Researcher: The target is a plasmid mobilization protein from Ruminococcus flavefaciens.

Target sequence: MPERNRKRQVCLRLTDDEYTLFEKKCSESGLSKTDFLVSVLRNSTVKIYRIDEALRPLISELRHIGANINQLAYFSNIGQEQAVRDSIGTICTDHSRIMSEISEFLKKLRSAMDVR

Starting minibinder: DDLIEEIEKLVKGEQKEGSELYKEIKSGKLTKEERPEKIKKFIKNYRKLEFFLLKLFIAILKGDFFGRDFRFER

The two are predicted to dock like this:
């Protein structure tokens, strides 16, 4: 008589999207559904944080604002005083906004790392 | 962890430098000669922040900071 190591049963209801994600993760890991769930529980609380997806837009915005700052530098170098005055307010606003967004990202990143 | 701390320092410095540059340009205190040099210095520091953020992005892709490839910490 073989003994069953797992004597307890849990029933879960998942949306179609949740089920698709669950199967994808099991397939990627090569684990059965049960083994995958147990592995996740044993590795303590795992907050799946898509850090690369959060950071990519920030880098893109940073480069865009950088191009505007370069243009400001060009206008200043050739003495285009009206263009400098016209653009500095917007650049300052965008710069302040992106710095705040980076700061918020870093706070979220630190929170995710504290799980270790 | 050291990289995150460096980026935090750079962000704080950039916020201060940006505010100071705006005030200097708005006030009209800078000459046509001084203003280009101030802007060049600001761009240099801005590029340093961009570089460190790019380093962080690459480290995340390698999985050093719980990147996308394994989808969880340890």
């Amino acid at each position: 008589m073989p003994e069953r190591n797992r004597k307890r049963q849990v029933c879960l209801r998942l949306t179609d999207d949740e089920y698709t994600l669950f199967e994808k993760k099991c397939s990627e890991s090569g684990l059965s559904k049960t083994d995958f769930l147990v592995s996740v529980l044993r590795n303590s609380t795992v907050k799946i944080y898509r850090i690369d997806e959060a950071l990519r837009p920030l880098i893109s915005e940073l480069r865009h604002i950088g191009a505007n700052i370069n243009q400001l530098a060009y206008f200043s170098n050739i003495g285009q005083e009206q263009a400098v005055r016209d653009s500095i307010g917007t650049i300052c606003t965008d710069h302040s906004r992106i710095m705040s967004e980076i700061s918020e990202f870093l706070k979220k990143l630190r929170s995710a790392m504290d799980v270790r | 962890d050291d990289l995150i701390e460096e980026i935090e320092k750079l962000v704080k410095g950039e916020q201060k430098e940006g505010s100071e540059l705006y005030k200097e340009i708005k006030s009209g205190k800078l000459t046509k000669e001084e203003r280009p040099e101030k802007i060049k210095k600001f761009i240099k520091n801005y590029r340093k922040l961009e570089f460190f953020l790019l380093k962080l992005f690459i480290a995340i892709l390698k999985g050093d900071f719980f990147g996308r490839d394994f989808r969880f910490e340890r």

All structures and binding effects here are predicted, not measured.

The first mutant carries R35S, Y46D and L53F. In the binder's second helix, Arg35 pairs with target Glu81, Tyr46 lies against target Leu62, Ile65 and Ile69, and Leu53 meets target Ile102. Would it outcompete the starting design?

Modeller: No, it would plausibly lose by a wide margin, and no reliable pose emerges. Removing a salt bridge while putting a charge against hydrophobic residues could explain that.

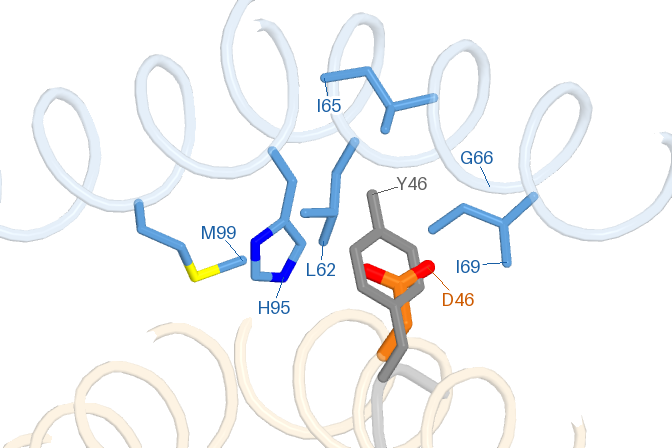
Y46D laid onto the earlier pose near target Leu62, Ile65 and Ile69, with the old side chain gray, the new orange and the target blue. Each close-up shows one of several predicted models, with close polar atoms joined by dashes; the discussion ignores those that don't recur across predictions.

Researcher: Assess E14D, G18E and P36A. First-helix Glu14 hydrogen-bonds to target His95, while binder Gly18 and Pro36 only graze the target.

Modeller: Predicted affinity holds, and the baseline stays. The shorter Asp14 loses its bond, but Glu18 bonds to target His95 and Ser96, perhaps compensating.

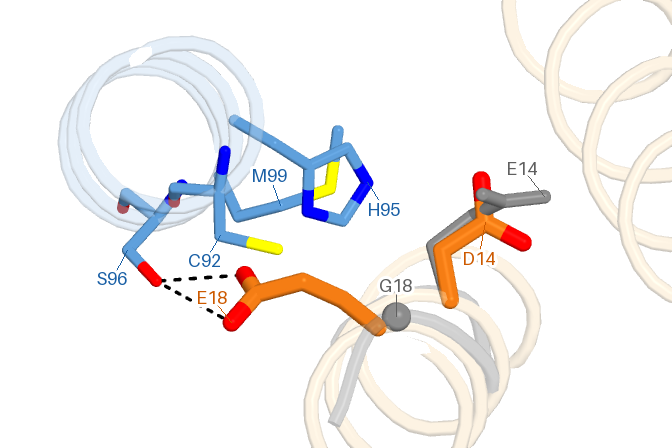
G18E and E14D beside target Cys92, His95, Ser96 and Met99.

Researcher: Say we engineer in E50W and F65V. Binder Glu50 forms a salt bridge with target Arg63, and loop residue Phe65 rests on target Met113. Gain, loss or no real change?

Modeller: A large predicted loss, with no dependable pose. Tryptophan cannot replace the charge pairing, and valine may be too short to reach the methionine.

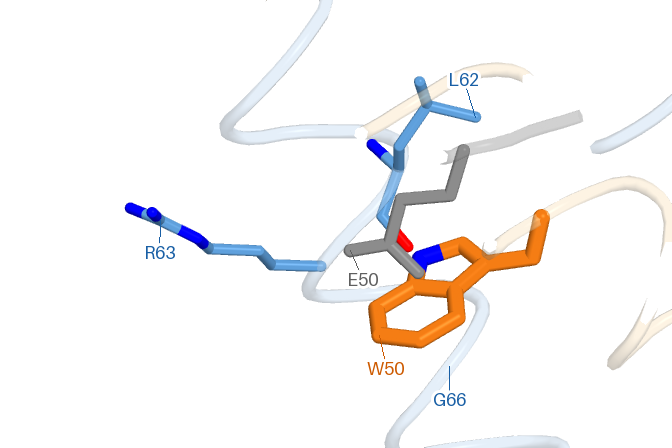
E50W near target Leu62, Arg63 and Gly66.

Researcher: Do I7E, E8Q and E50K make the binder stickier? Its Ile7 touches target Leu106, while Glu8 and Glu50 pair with target Arg110 and Arg63.

Modeller: No, less sticky in the prediction, and the pose is uncertain. Both arginines lose their acidic partners and a charge replaces a hydrophobic contact; any of these could contribute.

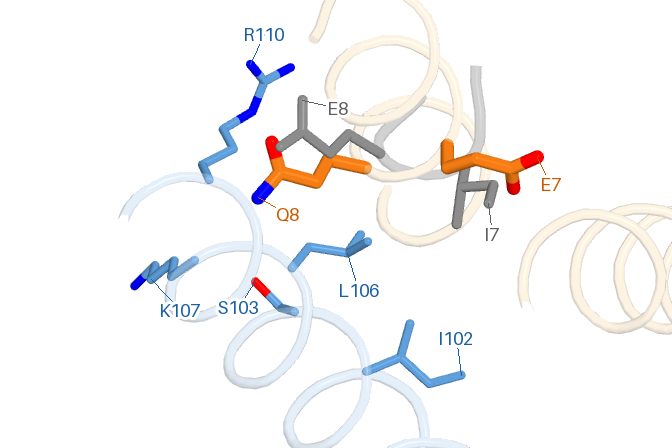
E8Q and I7E laid onto the earlier pose near target Leu106 and Arg110.

Researcher: Can I order P36S, Y46H and F57E without worrying about losing binding? Along the second helix, Pro36 skims target Asn77, Tyr46 covers the patch around target Leu62, and Phe57 lies across target Leu55, Arg56 and Ile59.

Modeller: Yes, binding is expected to improve, so this becomes the baseline. Ser36 hydrogen-bonds to target Asn77. His46 covers less surface but keeps tyrosine's bond to the target Leu62 backbone. Glu57 gains a salt bridge with target Arg56, despite sitting near the target's acidic Asp52. The new polar pairings may outweigh the lost aromatic packing.

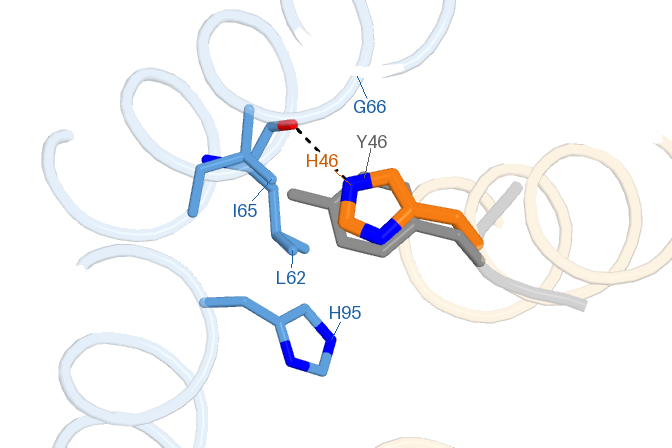
Y46H near target Leu62, Ile65, Gly66 and His95, with the old binder laid onto the new pose.

Researcher: Would E14D, Q15R and L49M hurt the grip? Binder Glu14 bonds to target His95, and all three positions touch target Met99.

Modeller: Yes, modelled binding weakens. Arg15 bonds to target Ser100 and Met49 reaches target Ile102, but Asp14 pulls away from His95. This time no Glu18 replaces that bond, which may matter.

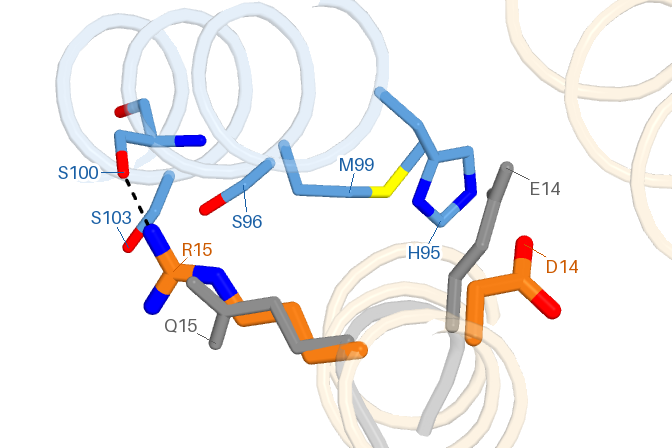
Q15R and E14D near target His95, Met99 and Ser100.

Researcher: Would F42N with E50R outcompete the baseline? Binder Phe42 sits against target Ile69 and His95, and Glu50 pairs with target Arg63.

Modeller: No, it would plausibly lose badly. The small, polar Asn42 hardly reaches either partner, and Arg50 puts a positive charge beside Arg63. Lost packing and repulsion probably add up.

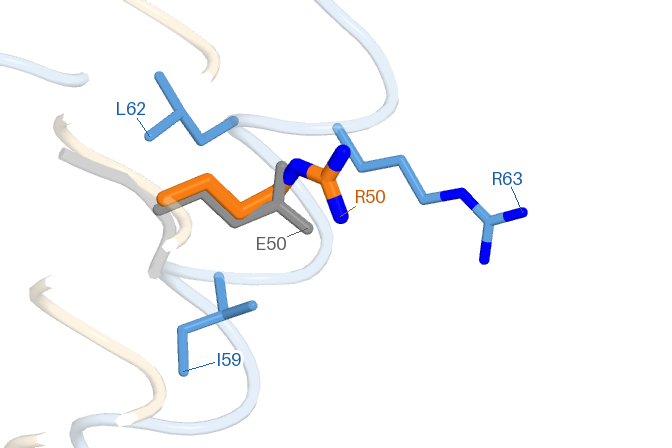
E50R beside target Ile59, Leu62 and Arg63.

Researcher: Assess I4K, R35G and F65I. Binder Ile4 contacts target Leu109 and Arg110, Arg35 holds target Ser76 and Glu81, and Phe65 meets target Met113.

Modeller: It is likely to lose a great deal of affinity, and no convincing pose forms. Lysine brings like charge toward Arg110, while glycine removes the salt bridge and may loosen the helix.

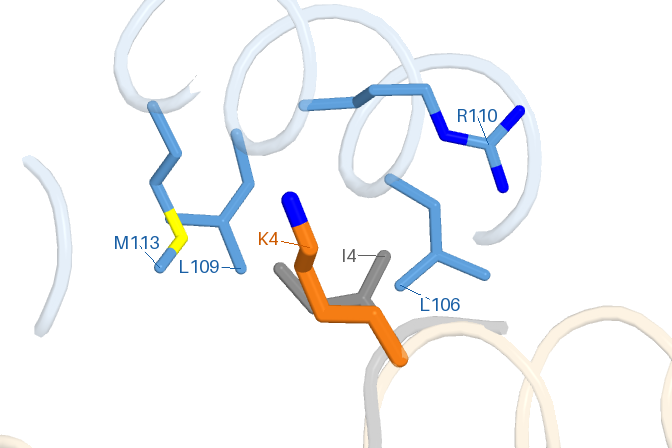
I4K near target Leu106, Leu109, Arg110 and Met113.

Researcher: Say we introduce I7F, I43Q and R68N. Binder Ile7 touches target Leu106, Ile43 touches target Ile69 and Asn70, and loop residue Arg68 has no steady partner. Gain or loss?

Modeller: A predicted loss. Phe7 extends to target Ile102 and Gln43 bonds to target Asn70, yet binder Glu50 loses its salt bridge and Lys32 leaves target Asn77. The local gains may come at the expense of fit elsewhere.

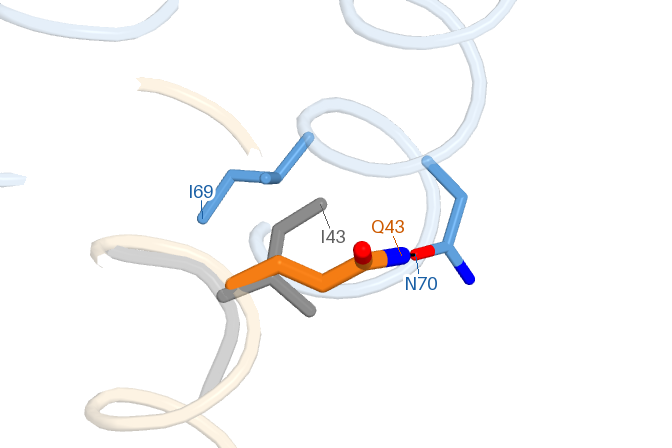
I43Q beside target Ile69 and Asn70, with the old binder laid onto the new pose.

Researcher: Do G18L and F70Y make it stickier? First-helix Gly18 just brushes target His95, and loop residue Phe70 makes no lasting contact.

Modeller: Yes, it is predicted to be stickier and becomes the baseline. Leu18 nestles against target Cys92 and His95, while Tyr70 stays unengaged. Leucine plausibly fills a gap and steadies the helix, though it isn't tested alone.

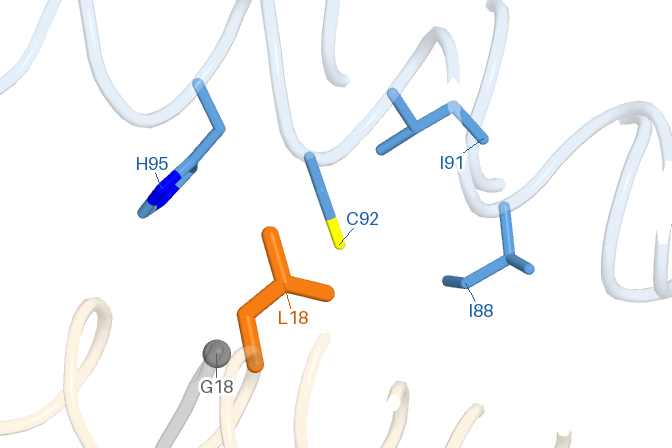
G18L near target Ile88, Ile91, Cys92 and His95.

Researcher: Can I order K26V, L54I and F66N without losing binding? Binder Lys26 has no regular partner, second-helix Leu54 touches target Ile59, and loop residue Phe66 touches target Ile48.

Modeller: Yes, computed binding improves, and all three carry forward. Ile54 still meets Ile59, neither Val26 nor Asn66 engages the target, and binder His46 picks up target Ile69. These small shifts don't clearly explain the gain.

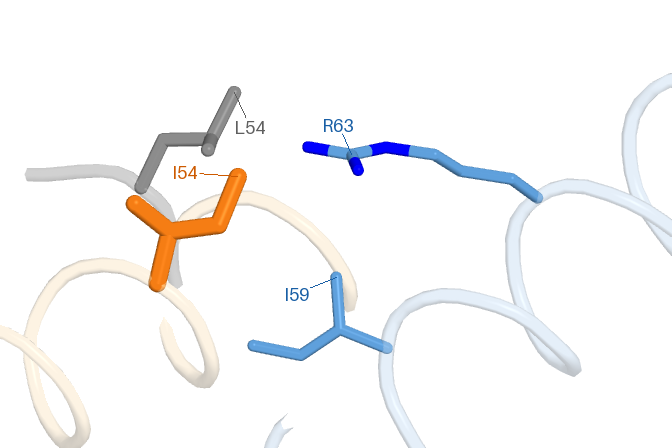
L54I beside target Ile59 and Arg63.

Researcher: Would K32L, I39F and E50R hurt the grip? In the second helix, Lys32 bonds to the target Asn77 backbone, Ile39 sits on target Leu72 and Ala73, and Glu50 pairs with target Arg63.

Modeller: Yes, binding is expected to weaken. Phe39 spreads onto target Ser76, where binder Arg35 loses contacts, suggesting crowding. Leu32 drops the backbone bond, and Arg50 again forfeits the salt bridge.

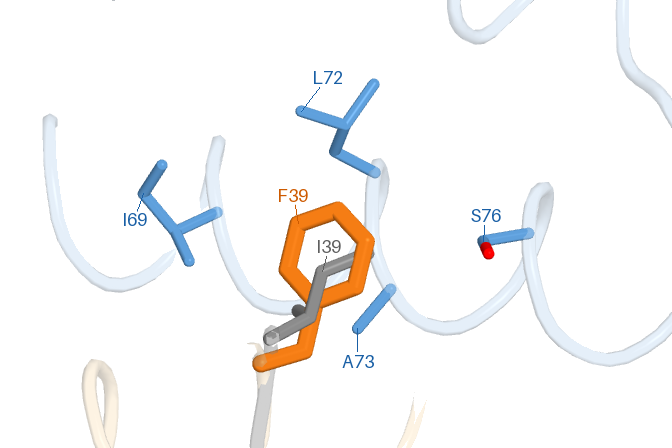
I39F near target Ile69, Leu72, Ala73 and Ser76.

Researcher: Would F42M, H46W and R47Q outcompete the baseline? Binder Phe42 and His46 share target Ile69, His46 also bonds to the target Leu62 backbone, and Arg47 grazes target Asn70.

Modeller: No, it would plausibly fall far behind. Trp46 keeps the bond and reaches target His95 and Met99, but Met42 and Gln47 lose touch, and binder Glu14 loses its His95 bond. The bulky ring may disturb its neighbours, or the missing phenylalanine may be the problem.

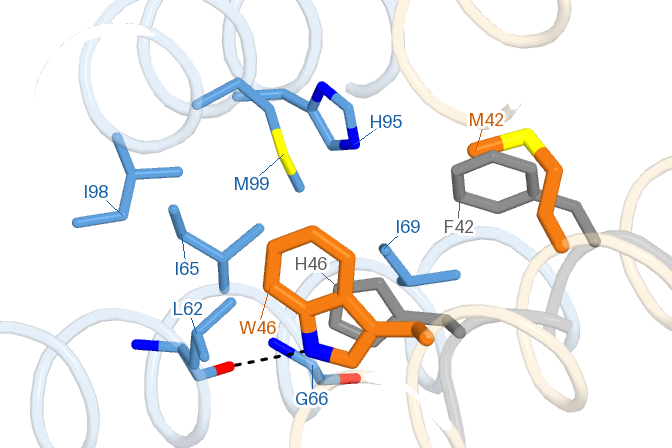
H46W and F42M near target Leu62, Ile69, His95 and Met99.

Researcher: Assess Y22W, I43A and E57D. Binder Tyr22 lies on target Ile88 and Cys92, Ile43 on target Ile69, and Glu57 touches target Leu55 and Ile59 while pairing with Arg56.

Modeller: It is likely to lose affinity. Trp22 finds nothing new, Ala43 scarcely reaches Ile69, and Asp57 keeps the salt bridge but leaves Ile59. The shorter side chains probably give up useful packing.

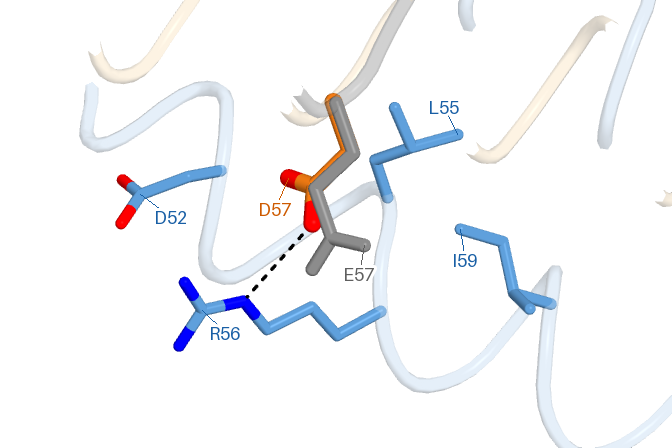
E57D near target Asp52, Leu55, Arg56 and Ile59.

Researcher: Say we make L53F and I54A. Both binder positions touch target Ile59, and Leu53 also meets target Leu62 and Ile102. Gain, loss or no change?

Modeller: A modelled loss. Phe53 adds target Leu55, Leu58 and Phe105, but Ala54 loses contact and binder Glu50 separates from target Arg63. The wider ring apparently doesn't make up for that, and may itself shift the fit.

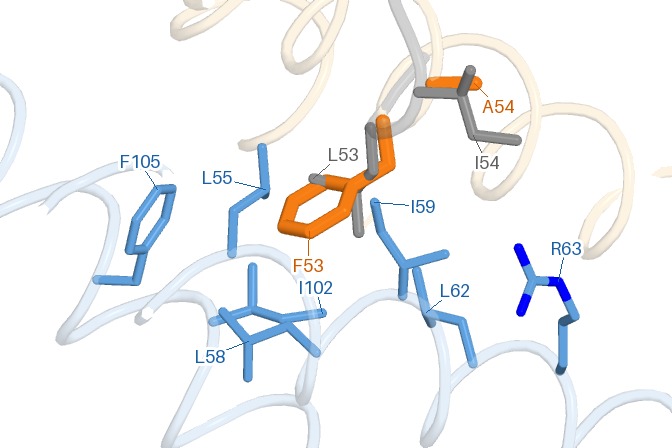
L53F and I54A near target Leu55, Ile59, Arg63 and Phe105.

Researcher: Do Q15K, V26I and K32Q make it stickier? Binder Gln15 touches target Met99, Val26 has no steady partner, and Lys32 bonds to the target Asn77 backbone.

Modeller: No, it is predicted to be about equally sticky, so the baseline stands. Lys15 keeps Met99, Ile26 bonds through its backbone to target Arg85, and Gln32 bonds to the target backbone at Ser76 and Asn77. These similar side chains seem to do much the same jobs.

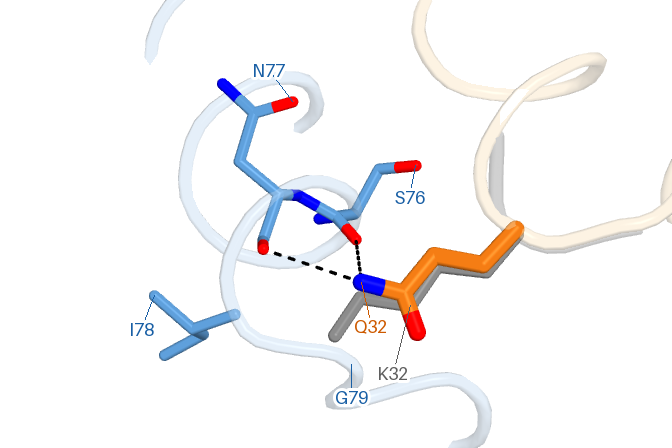
K32Q near target Ser76 and Asn77, with the old binder laid onto the new pose.

Researcher: Which design is best overall, and what does this target want?

Modeller: The best combines G18L, K26V, P36S, Y46H, L54I, F57E, F66N and F70Y. It is predicted to bind far better than the start, with a confidently modelled interface.

Final sequence: DDLIEEIEKLVKGEQKELSELYKEIVSGKLTKEERSEKIKKFIKNHRKLEFFLIKLEIAILKGDFNGRDYRFER

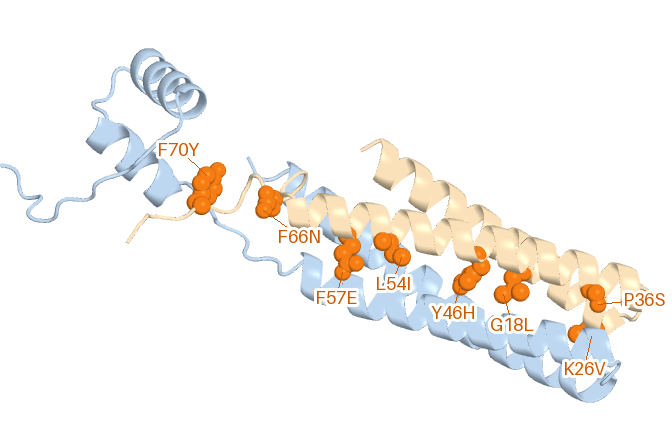
The final complex, with the target pale blue, the binder pale orange and the side chains changed from the start as orange spheres.

Modeller: Substitutions always came in groups, so individual preferences are inferences. The predictions favor two binder helices laying hydrophobic side chains along the target: Ile4 and Ile7 by target Leu109 and Leu106, Leu18 and Tyr22 by target Cys92, Phe42 and Ile43 on target Ile69, and Leu53 and Ile54 on target Ile59. In the loop, Phe65 covers target Met113.

They also favor complementary charges, with binder Glu8, Glu50 and Glu57 facing target Arg110, Arg63 and Arg56, and binder Arg35 facing target Glu81. Hydrogen bonds complete the fit: binder Glu14 to target His95, Ser36 to target Ser76 and Asn77, and a compact His46 to the target Leu62 backbone.

Avoid positive charge facing the target's arginines, and avoid shrinking binder Arg35, Phe42 or Phe65. Be wary of extra bulk too: mutants with larger rings at binder positions 7, 39, 46 or 53 touch more of the target locally, yet are predicted to bind worse.